The starting design was a 115-residue nanobody modelled against a TNase-like domain-containing protein from Aminivibrio sp., possibly a single domain of it. It sat on the target using framework residues as well as all three CDRs. Every structure and change in binding described here was computed rather than measured.

Target sequence: MEEAARSGAGLWSRSENRIFNPSQVWSEATVLAGSFVTVRMTLERVEERGRRILLSQGRLTVTAYRNSRTEALLGLRKGDRVTVRGKLVLSPRGCEIPVASFLQVSRDSDG

Starting nanobody: EVQLVESGGGLVQAGESLRLSCAASGSTSNIKYIGWYRQPPGKQREGVAAIAKDGELVYAESVKGRFAISKANAKNTVYLQMNSLRPEDTAVYYCKVYKRGRDYWGQGTQVTVSS

Folding the sequences together gives this model.
Amino acid sequence: MEEAARSGAGLWSRSENRIFNPSQVWSEATVLAGSFVTVRMTLERVEERGRRILLSQGRLTVTAYRNSRTEALLGLRKGDRVTVRGKLVLSPRGCEIPVASFLQVSRDSDG
Amino acid sequence: EVQLVESGGGLVQAGESLRLSCAASGSTSNIKYIGWYRQPPGKQREGVAAIAKDGELVYAESVKGRFAISKANAKNTVYLQMNSLRPEDTAVYYCKVYKRGRDYWGQGTQVTVSS
């Protein structure tokens, strides 16, 4: 197999290199469902409901079960800009990104 | 208040290993967690590995089984052992401490993996 055909031009359209905002995720939700995505969002709500942590903007909700790996997410506040990496899941109410650890959510530099 | 100094970066061949160190100084009491993040060329900074508050080790899926985080309590030093390195592991690696609602970052150390 010839390696000379490897070029950046032919491989640039991959979804793993694209950064979405929540409205883009929603508009492309059926195509993106089941895919690992990177989303930059400004938090409108940080909630704890039962054992679940919910971080949301618009129709996109990042969800986590509260445990030692996710507890740090409760330090986030409304207005924080964050980048989230995870698998997109559809629900009747919108889009969800379940996360298993705080490594999947990072505060953008300088907040 | 907390100063972080990373070391151990460099140029290596694919398949080789590298060990990063992060030395923490200043007010190091009450650290909630400490970990490693990386920023690949042209990409967003991403989490790699961390030691959570209760000592539980957390890894990004892309490095699980290849990287190992550990801590030397007597030296306030955290290590990242990186085995079976691949070109996609090329990045600036940052140490981060989360303490009292604040993030403290090191300056970063470059890791370059050539094929």

Numbering is sequential along each chain and follows no antibody scheme. The binder's Tyr33, Ala50 and Ala52 gathered around target Phe102, with Tyr33 also meeting target Ala72, while binder Tyr37 and Val58 lay against target Leu103. Binder Glu46, Glu56 and Asp103 formed salt bridges with target Arg85, Arg69 and Arg107, respectively. Hydrogen bonds joined binder Lys43, Gln44 and Glu56 to target Asn17, Arg40 and Ser68. All swaps were made in the binder, and each variant was compared with the parent sequence, meaning the best design at that point.

The CDR3 swap p.Asp103Tyr was predicted to impair binding. Aspartate had paired with target Arg107, and a neutral tyrosine cannot make that salt bridge. The variant had no reliable placement on the target, so the lost charge was a likely explanation rather than a demonstrated one.

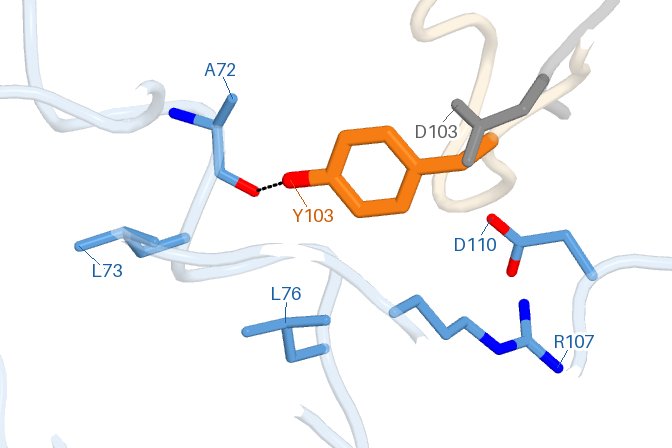
The p.Asp103Tyr swap near target Ala72, Leu76 and Arg107, with the old side chain gray, the new one orange and target residues blue. These views use one predicted model apiece and draw its polar contacts as dashes; a bond that most other predictions lack is treated as absent in the text.

In CDR2, p.Asp54Asn was predicted to be harmless, though no better. Both side chains only grazed target Ser68, suggesting that this charge contributed little. The parent sequence was kept.

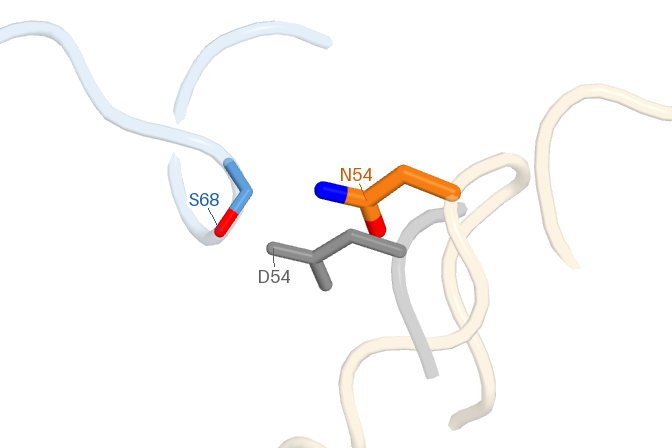
The p.Asp54Asn swap beside target Ser68.

Combining p.Ala52Thr with p.Val58Trp was predicted to destabilize the complex. The original residues had rested on target Phe102 and Leu103, respectively. A branched threonine or a bulky indole could have crowded that patch, but the pose was uncertain and neither swap could be blamed individually.

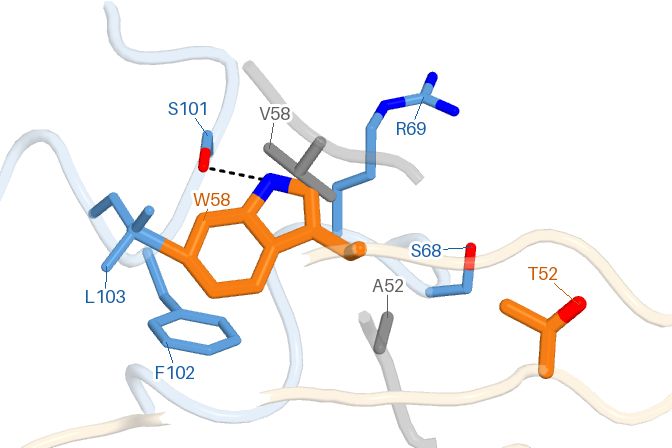
The p.Ala52Thr and p.Val58Trp swaps with target Arg69, Phe102 and Leu103.

The p.Ala50Ser variant underperformed in silico. Alanine's methyl group had sat against target Phe102, and with serine no convincing complex emerged. Burying a hydroxyl against a nonpolar ring may have cost more in lost hydration than it returned.

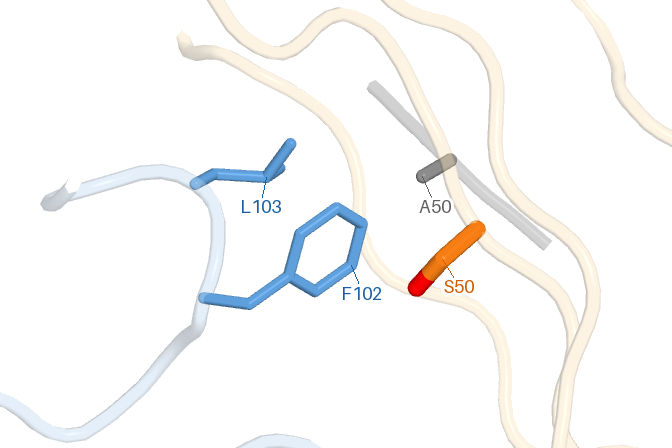
The p.Ala50Ser swap beside target Phe102 and Leu103.

At the same position, p.Ala50Pro was predicted to be damaging. Whether the contact with target Phe102 survived was unclear, since the binder could not be placed reliably. Proline is nonpolar, but it restricts the backbone and lacks an amide hydrogen, which may have disturbed the local fold.

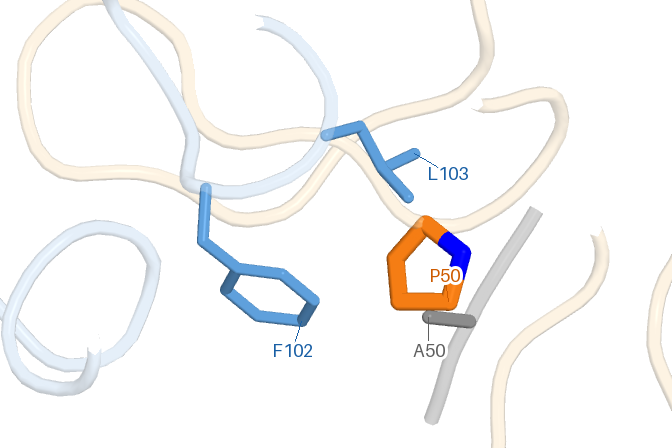
The p.Ala50Pro variant laid onto the parent's pose, with target Phe102 and Leu103.

Together, p.Ala50Leu and p.Tyr59Leu were predicted to be harmful. Binder Ala50 had been seated on target Phe102, whereas Tyr59 only brushed target Leu103. Crowding at position 50 was a plausible cause, although the swaps were not separated and their new contacts were uncertain.

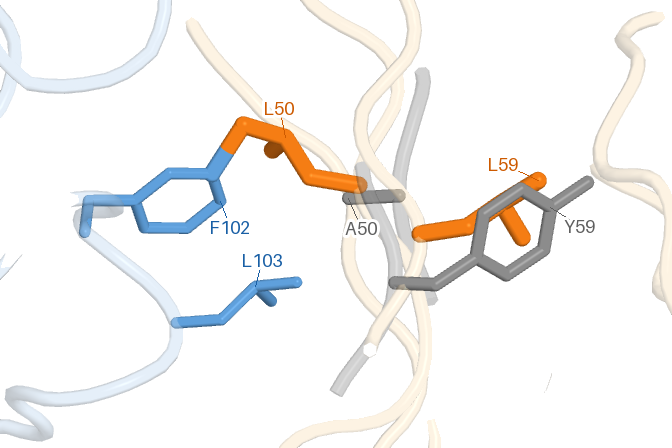
The p.Ala50Leu and p.Tyr59Leu swaps near target Phe102 and Leu103.

Introducing p.Ala52Glu was predicted to impair binding. It put a carboxylate where a methyl group had met target Phe102, and the model settled on no clear arrangement. An aromatic surface probably offered little compensation for stripping water from that charge.

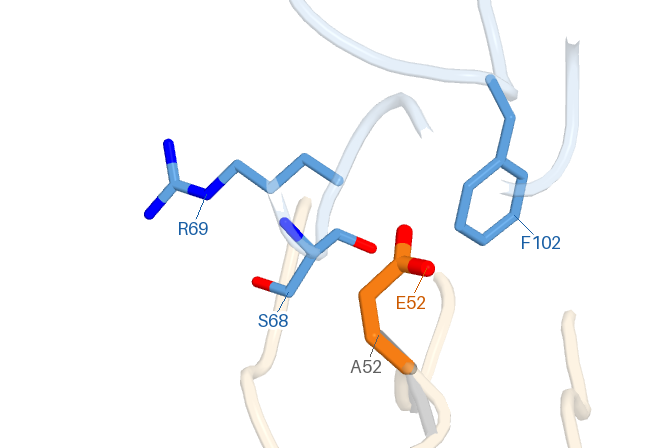
The p.Ala52Glu variant laid onto the parent's pose, with target Ser68, Arg69 and Phe102.

A variant carrying p.Val58Ser and p.Asp103Pro underperformed in silico. It gave up both a hydrophobic partner for target Leu103 and the acid facing target Arg107. Either loss might have been enough, and there was no trustworthy structure to help distinguish them.

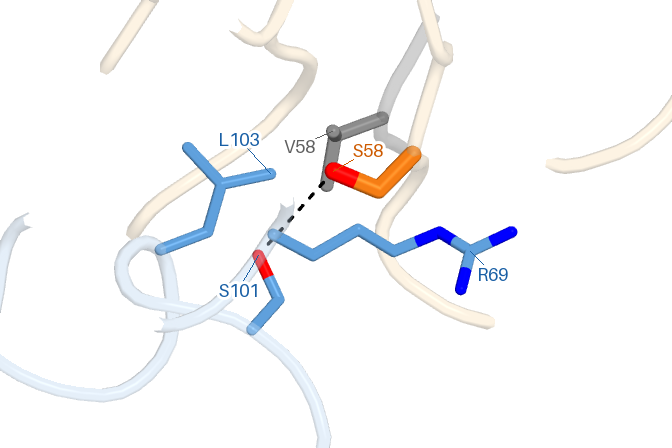
The p.Val58Ser swap with target Arg69, Ser101 and Leu103.

On its own, p.Tyr59Thr was predicted to be tolerated, with no real change. Threonine skimmed target Leu103 just as tyrosine had, so the ring appeared dispensable. The swap was not carried forward.

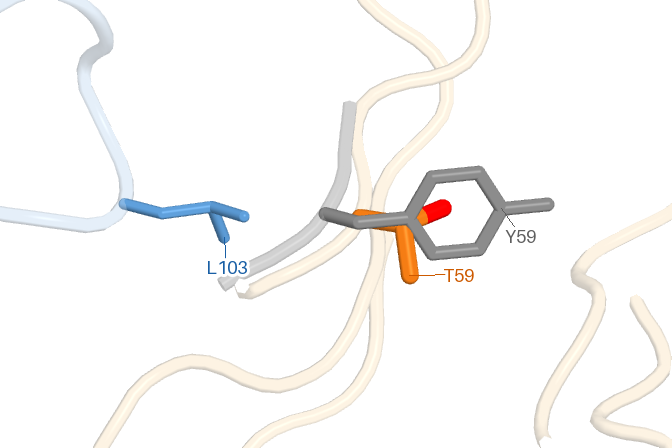
The p.Tyr59Thr swap beside target Leu103.

Pairing p.Leu57Arg with p.Asp103Glu was predicted to destabilize the complex. Binder Leu57 had lightly touched target Arg69, so an arginine there might have been repelled. Glutamate kept the charge facing target Arg107, but its extra length may have spoiled the geometry. With both swaps present and the pose unresolved, these remained guesses.

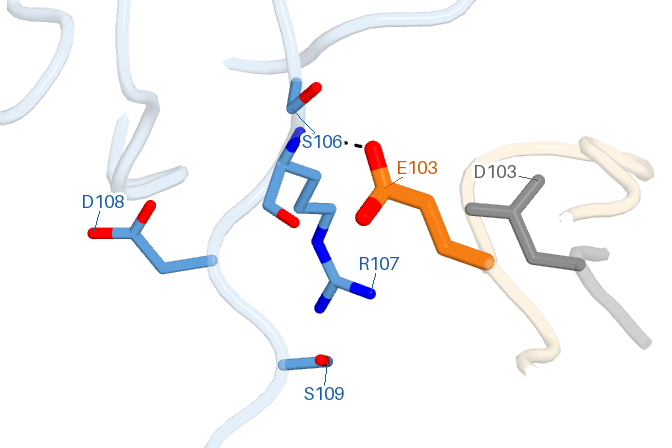
The p.Asp103Glu swap near target Ser106, Arg107 and Asp108.

The CDR2 swap p.Ala52Leu was predicted to improve binding. Leucine retained alanine's contact with target Phe102 and also reached target Ser68. There was apparently room for a larger nonpolar group, which suggested that glutamate's earlier problem had been charge more than size. This variant became the parent sequence.

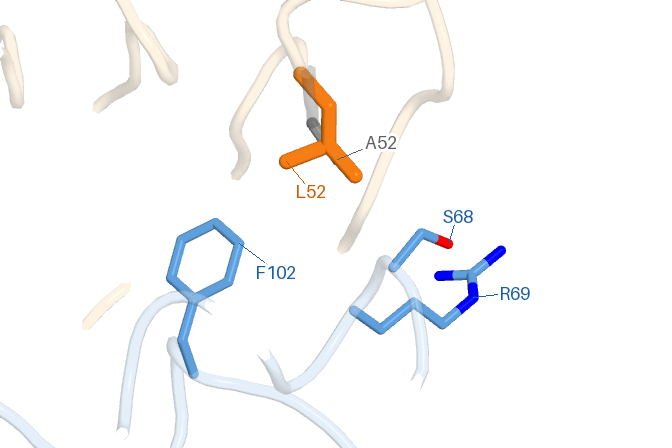
The p.Ala52Leu swap with target Ser68, Arg69 and Phe102.

On that background, p.Tyr59Leu with p.Asp103Met was predicted to be severely damaging. Methionine could not replace the salt bridge to target Arg107, and no dependable binding mode remained. Position 59, at the fringe of target Leu103, had already accepted threonine, making the lost aspartate the likelier cause.

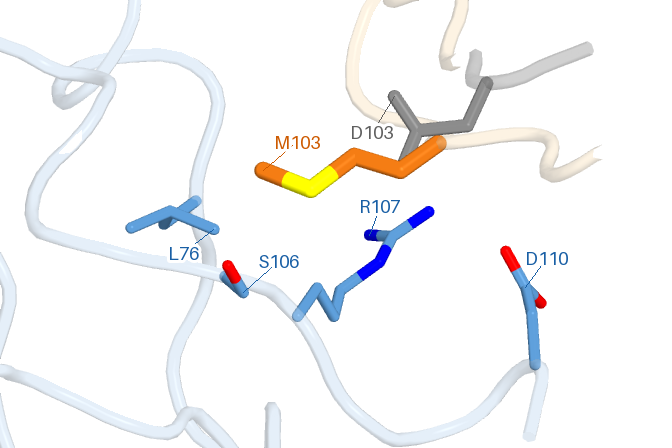
The p.Asp103Met swap near target Leu76, Ser106 and Arg107.

Tried again in the Leu52 parent sequence, p.Asp103Tyr underperformed by a wide margin in silico. The charge pairing with target Arg107 was again removed, and the binder's placement became uncertain. Better packing in CDR2 evidently did not make the aspartate expendable.

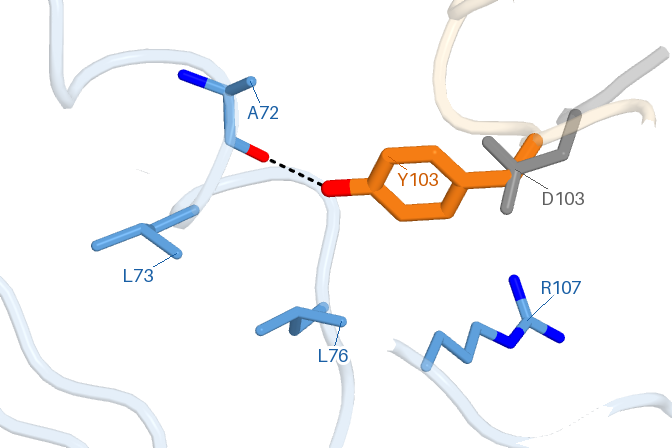
The p.Asp103Tyr swap with target Ala72, Leu73, Leu76 and Arg107.

The p.Val58Ile swap was predicted to stabilize the complex. In the parent sequence, valine lay against target Arg69 and Leu103. Isoleucine kept both and added target Phe102, so its extra carbon probably filled a small gap while preserving valine's branched, nonpolar character. Ile58 was carried forward alongside Leu52.

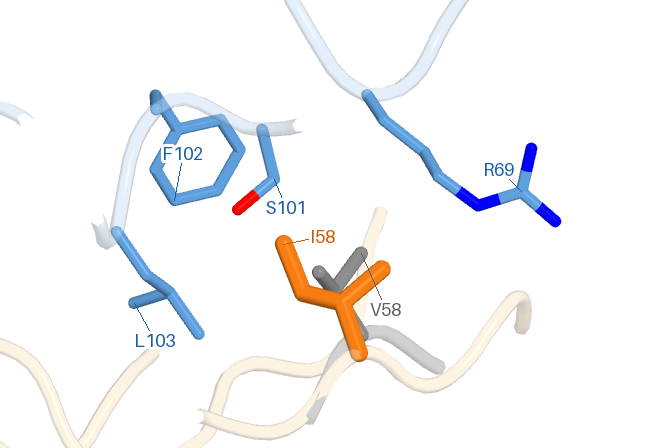
The p.Val58Ile swap among target Arg69, Ser101, Phe102 and Leu103.

Adding p.Ile34Met and p.Gly101Lys was predicted to be advantageous. Position 34 in CDR1 made no persistent target contact before or after, while the new CDR3 lysine leaned on target Gly75, where glycine had had no steady partner. Elsewhere, binder Gln44 gained packing against target Ile19, and binder Ile58 against target Ser101. Lysine's reach offered the most direct explanation, but an internal effect of methionine could not be excluded. Both swaps entered the parent sequence.

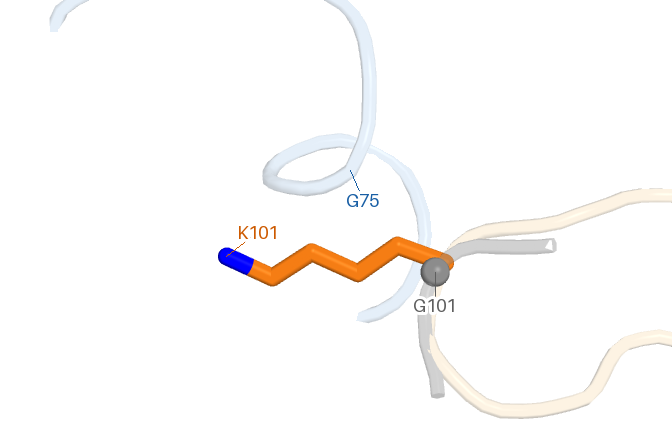
The p.Gly101Lys swap beside target Gly75.

The p.Ala50Phe swap was predicted to impair binding greatly. It replaced the methyl group against target Phe102 with a whole benzyl group, and the variant found no well-defined seat. Aromatic rings can stack favorably when they have room, which this site probably lacked.

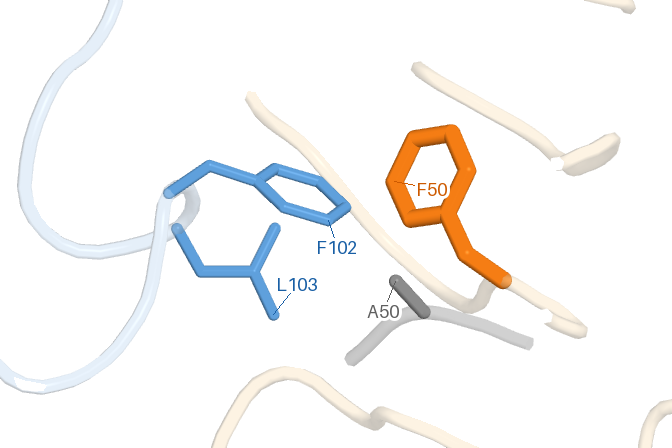
The p.Ala50Phe swap with target Phe102 and Leu103.

In CDR3, p.Asp103Trp was predicted to be very harmful. Tryptophan settled against target Ala72 in place of the salt bridge to target Arg107. Other contacts appeared: a salt bridge from binder Lys32 to target Glu71, a backbone hydrogen bond from binder Gly47 to target Leu103, and packing of binder Trp105 against target Asp110. Meanwhile, binder Ile58 and Lys101 lost touch with target Ser101 and Gly75, respectively. The interface seemed to have shifted, with the new contacts failing to repay the losses.

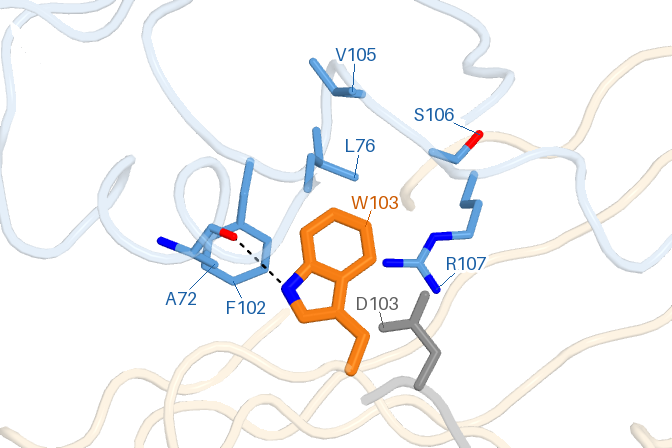
The p.Asp103Trp swap near target Ala72, Phe102 and Arg107.

With p.Lys32Val and p.Lys53Ser, the binder outperformed the parent sequence in silico. Neither position consistently touched the target before or after, so direct contacts did not explain the result. Binder Gln44 traded packing against target Arg40 for a hydrogen bond, binder Lys101 gained a backbone hydrogen bond with target Arg107, and binder Ile58 lost its contact with target Ser101. Shedding positive charge may have suited this arginine-rich site, though neither swap was tested alone. Both were kept.

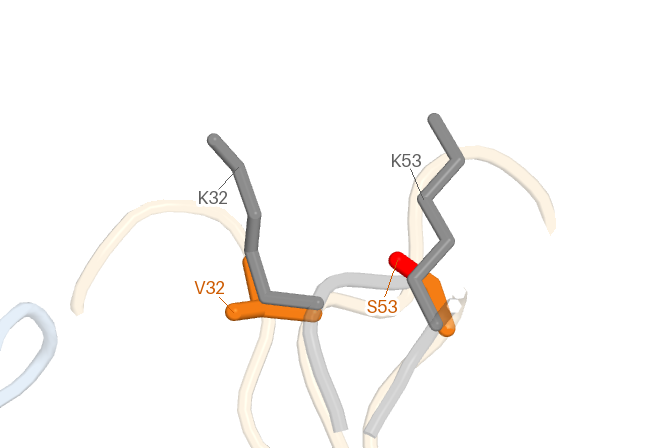
The p.Lys32Val and p.Lys53Ser swaps, with no target residue close enough to be drawn.

In CDR1, p.Tyr33Thr was predicted to destabilize the complex substantially. Tyrosine had spanned target Ala72 and Phe102, but threonine reached only Phe102. Binder Tyr37 moved from target Leu103 to Ser106, binder Glu56 lost its hydrogen bond to target Ser68, and binder Gln44 reverted to packing against target Arg40. A new hydrogen bond from binder Gln39 to target Ser109 did not compensate. The tyrosine ring probably helped hold the wider interface in register, and it was retained.

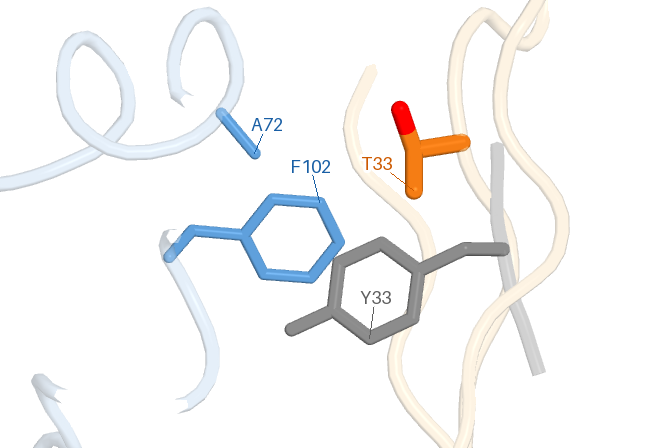
The p.Tyr33Thr swap with target Ala72 and Phe102.

The best design overall carried p.Lys32Val, p.Ile34Met, p.Ala52Leu, p.Lys53Ser, p.Val58Ile and p.Gly101Lys. It far outperformed the starting nanobody in silico, and its interface was modelled with confidence.

Final sequence: EVQLVESGGGLVQAGESLRLSCAASGSTSNIVYMGWYRQPPGKQREGVAAILSDGELIYAESVKGRFAISKANAKNTVYLQMNSLRPEDTAVYYCKVYKRKRDYWGQGTQVTVSS

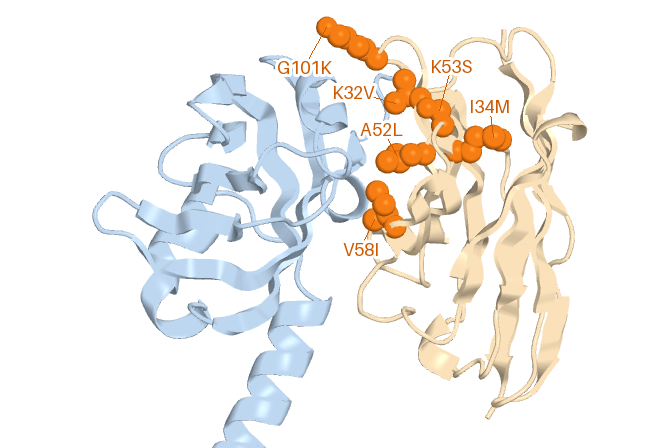
The whole final complex, with the target pale blue, the binder pale orange and the side chains that differ from the start shown as orange spheres.

Taken together, the predictions favored a close nonpolar fit around target Phe102 and Leu103. On the binder, that meant tyrosine at 33, a small alanine at 50, leucine at 52 and isoleucine at 58, supported by Tyr37. They also favored acids opposite the target's arginines, most clearly binder Asp103 against target Arg107. Binder Glu46, Glu56 and Gln44 engaged target Arg85, Arg69 and Arg40, and binder Tyr98 met target Ala72, though these positions, like Tyr37, were never varied. The binder's Met34 with Lys101, and Val32 with Ser53, were supported only as pairs, while positions 54 and 59 each tolerated a swap. The predictions argued against adding bulk, polarity or proline at 50, placing an acid at 52, shrinking Tyr33 to threonine, or giving up the aspartate at 103.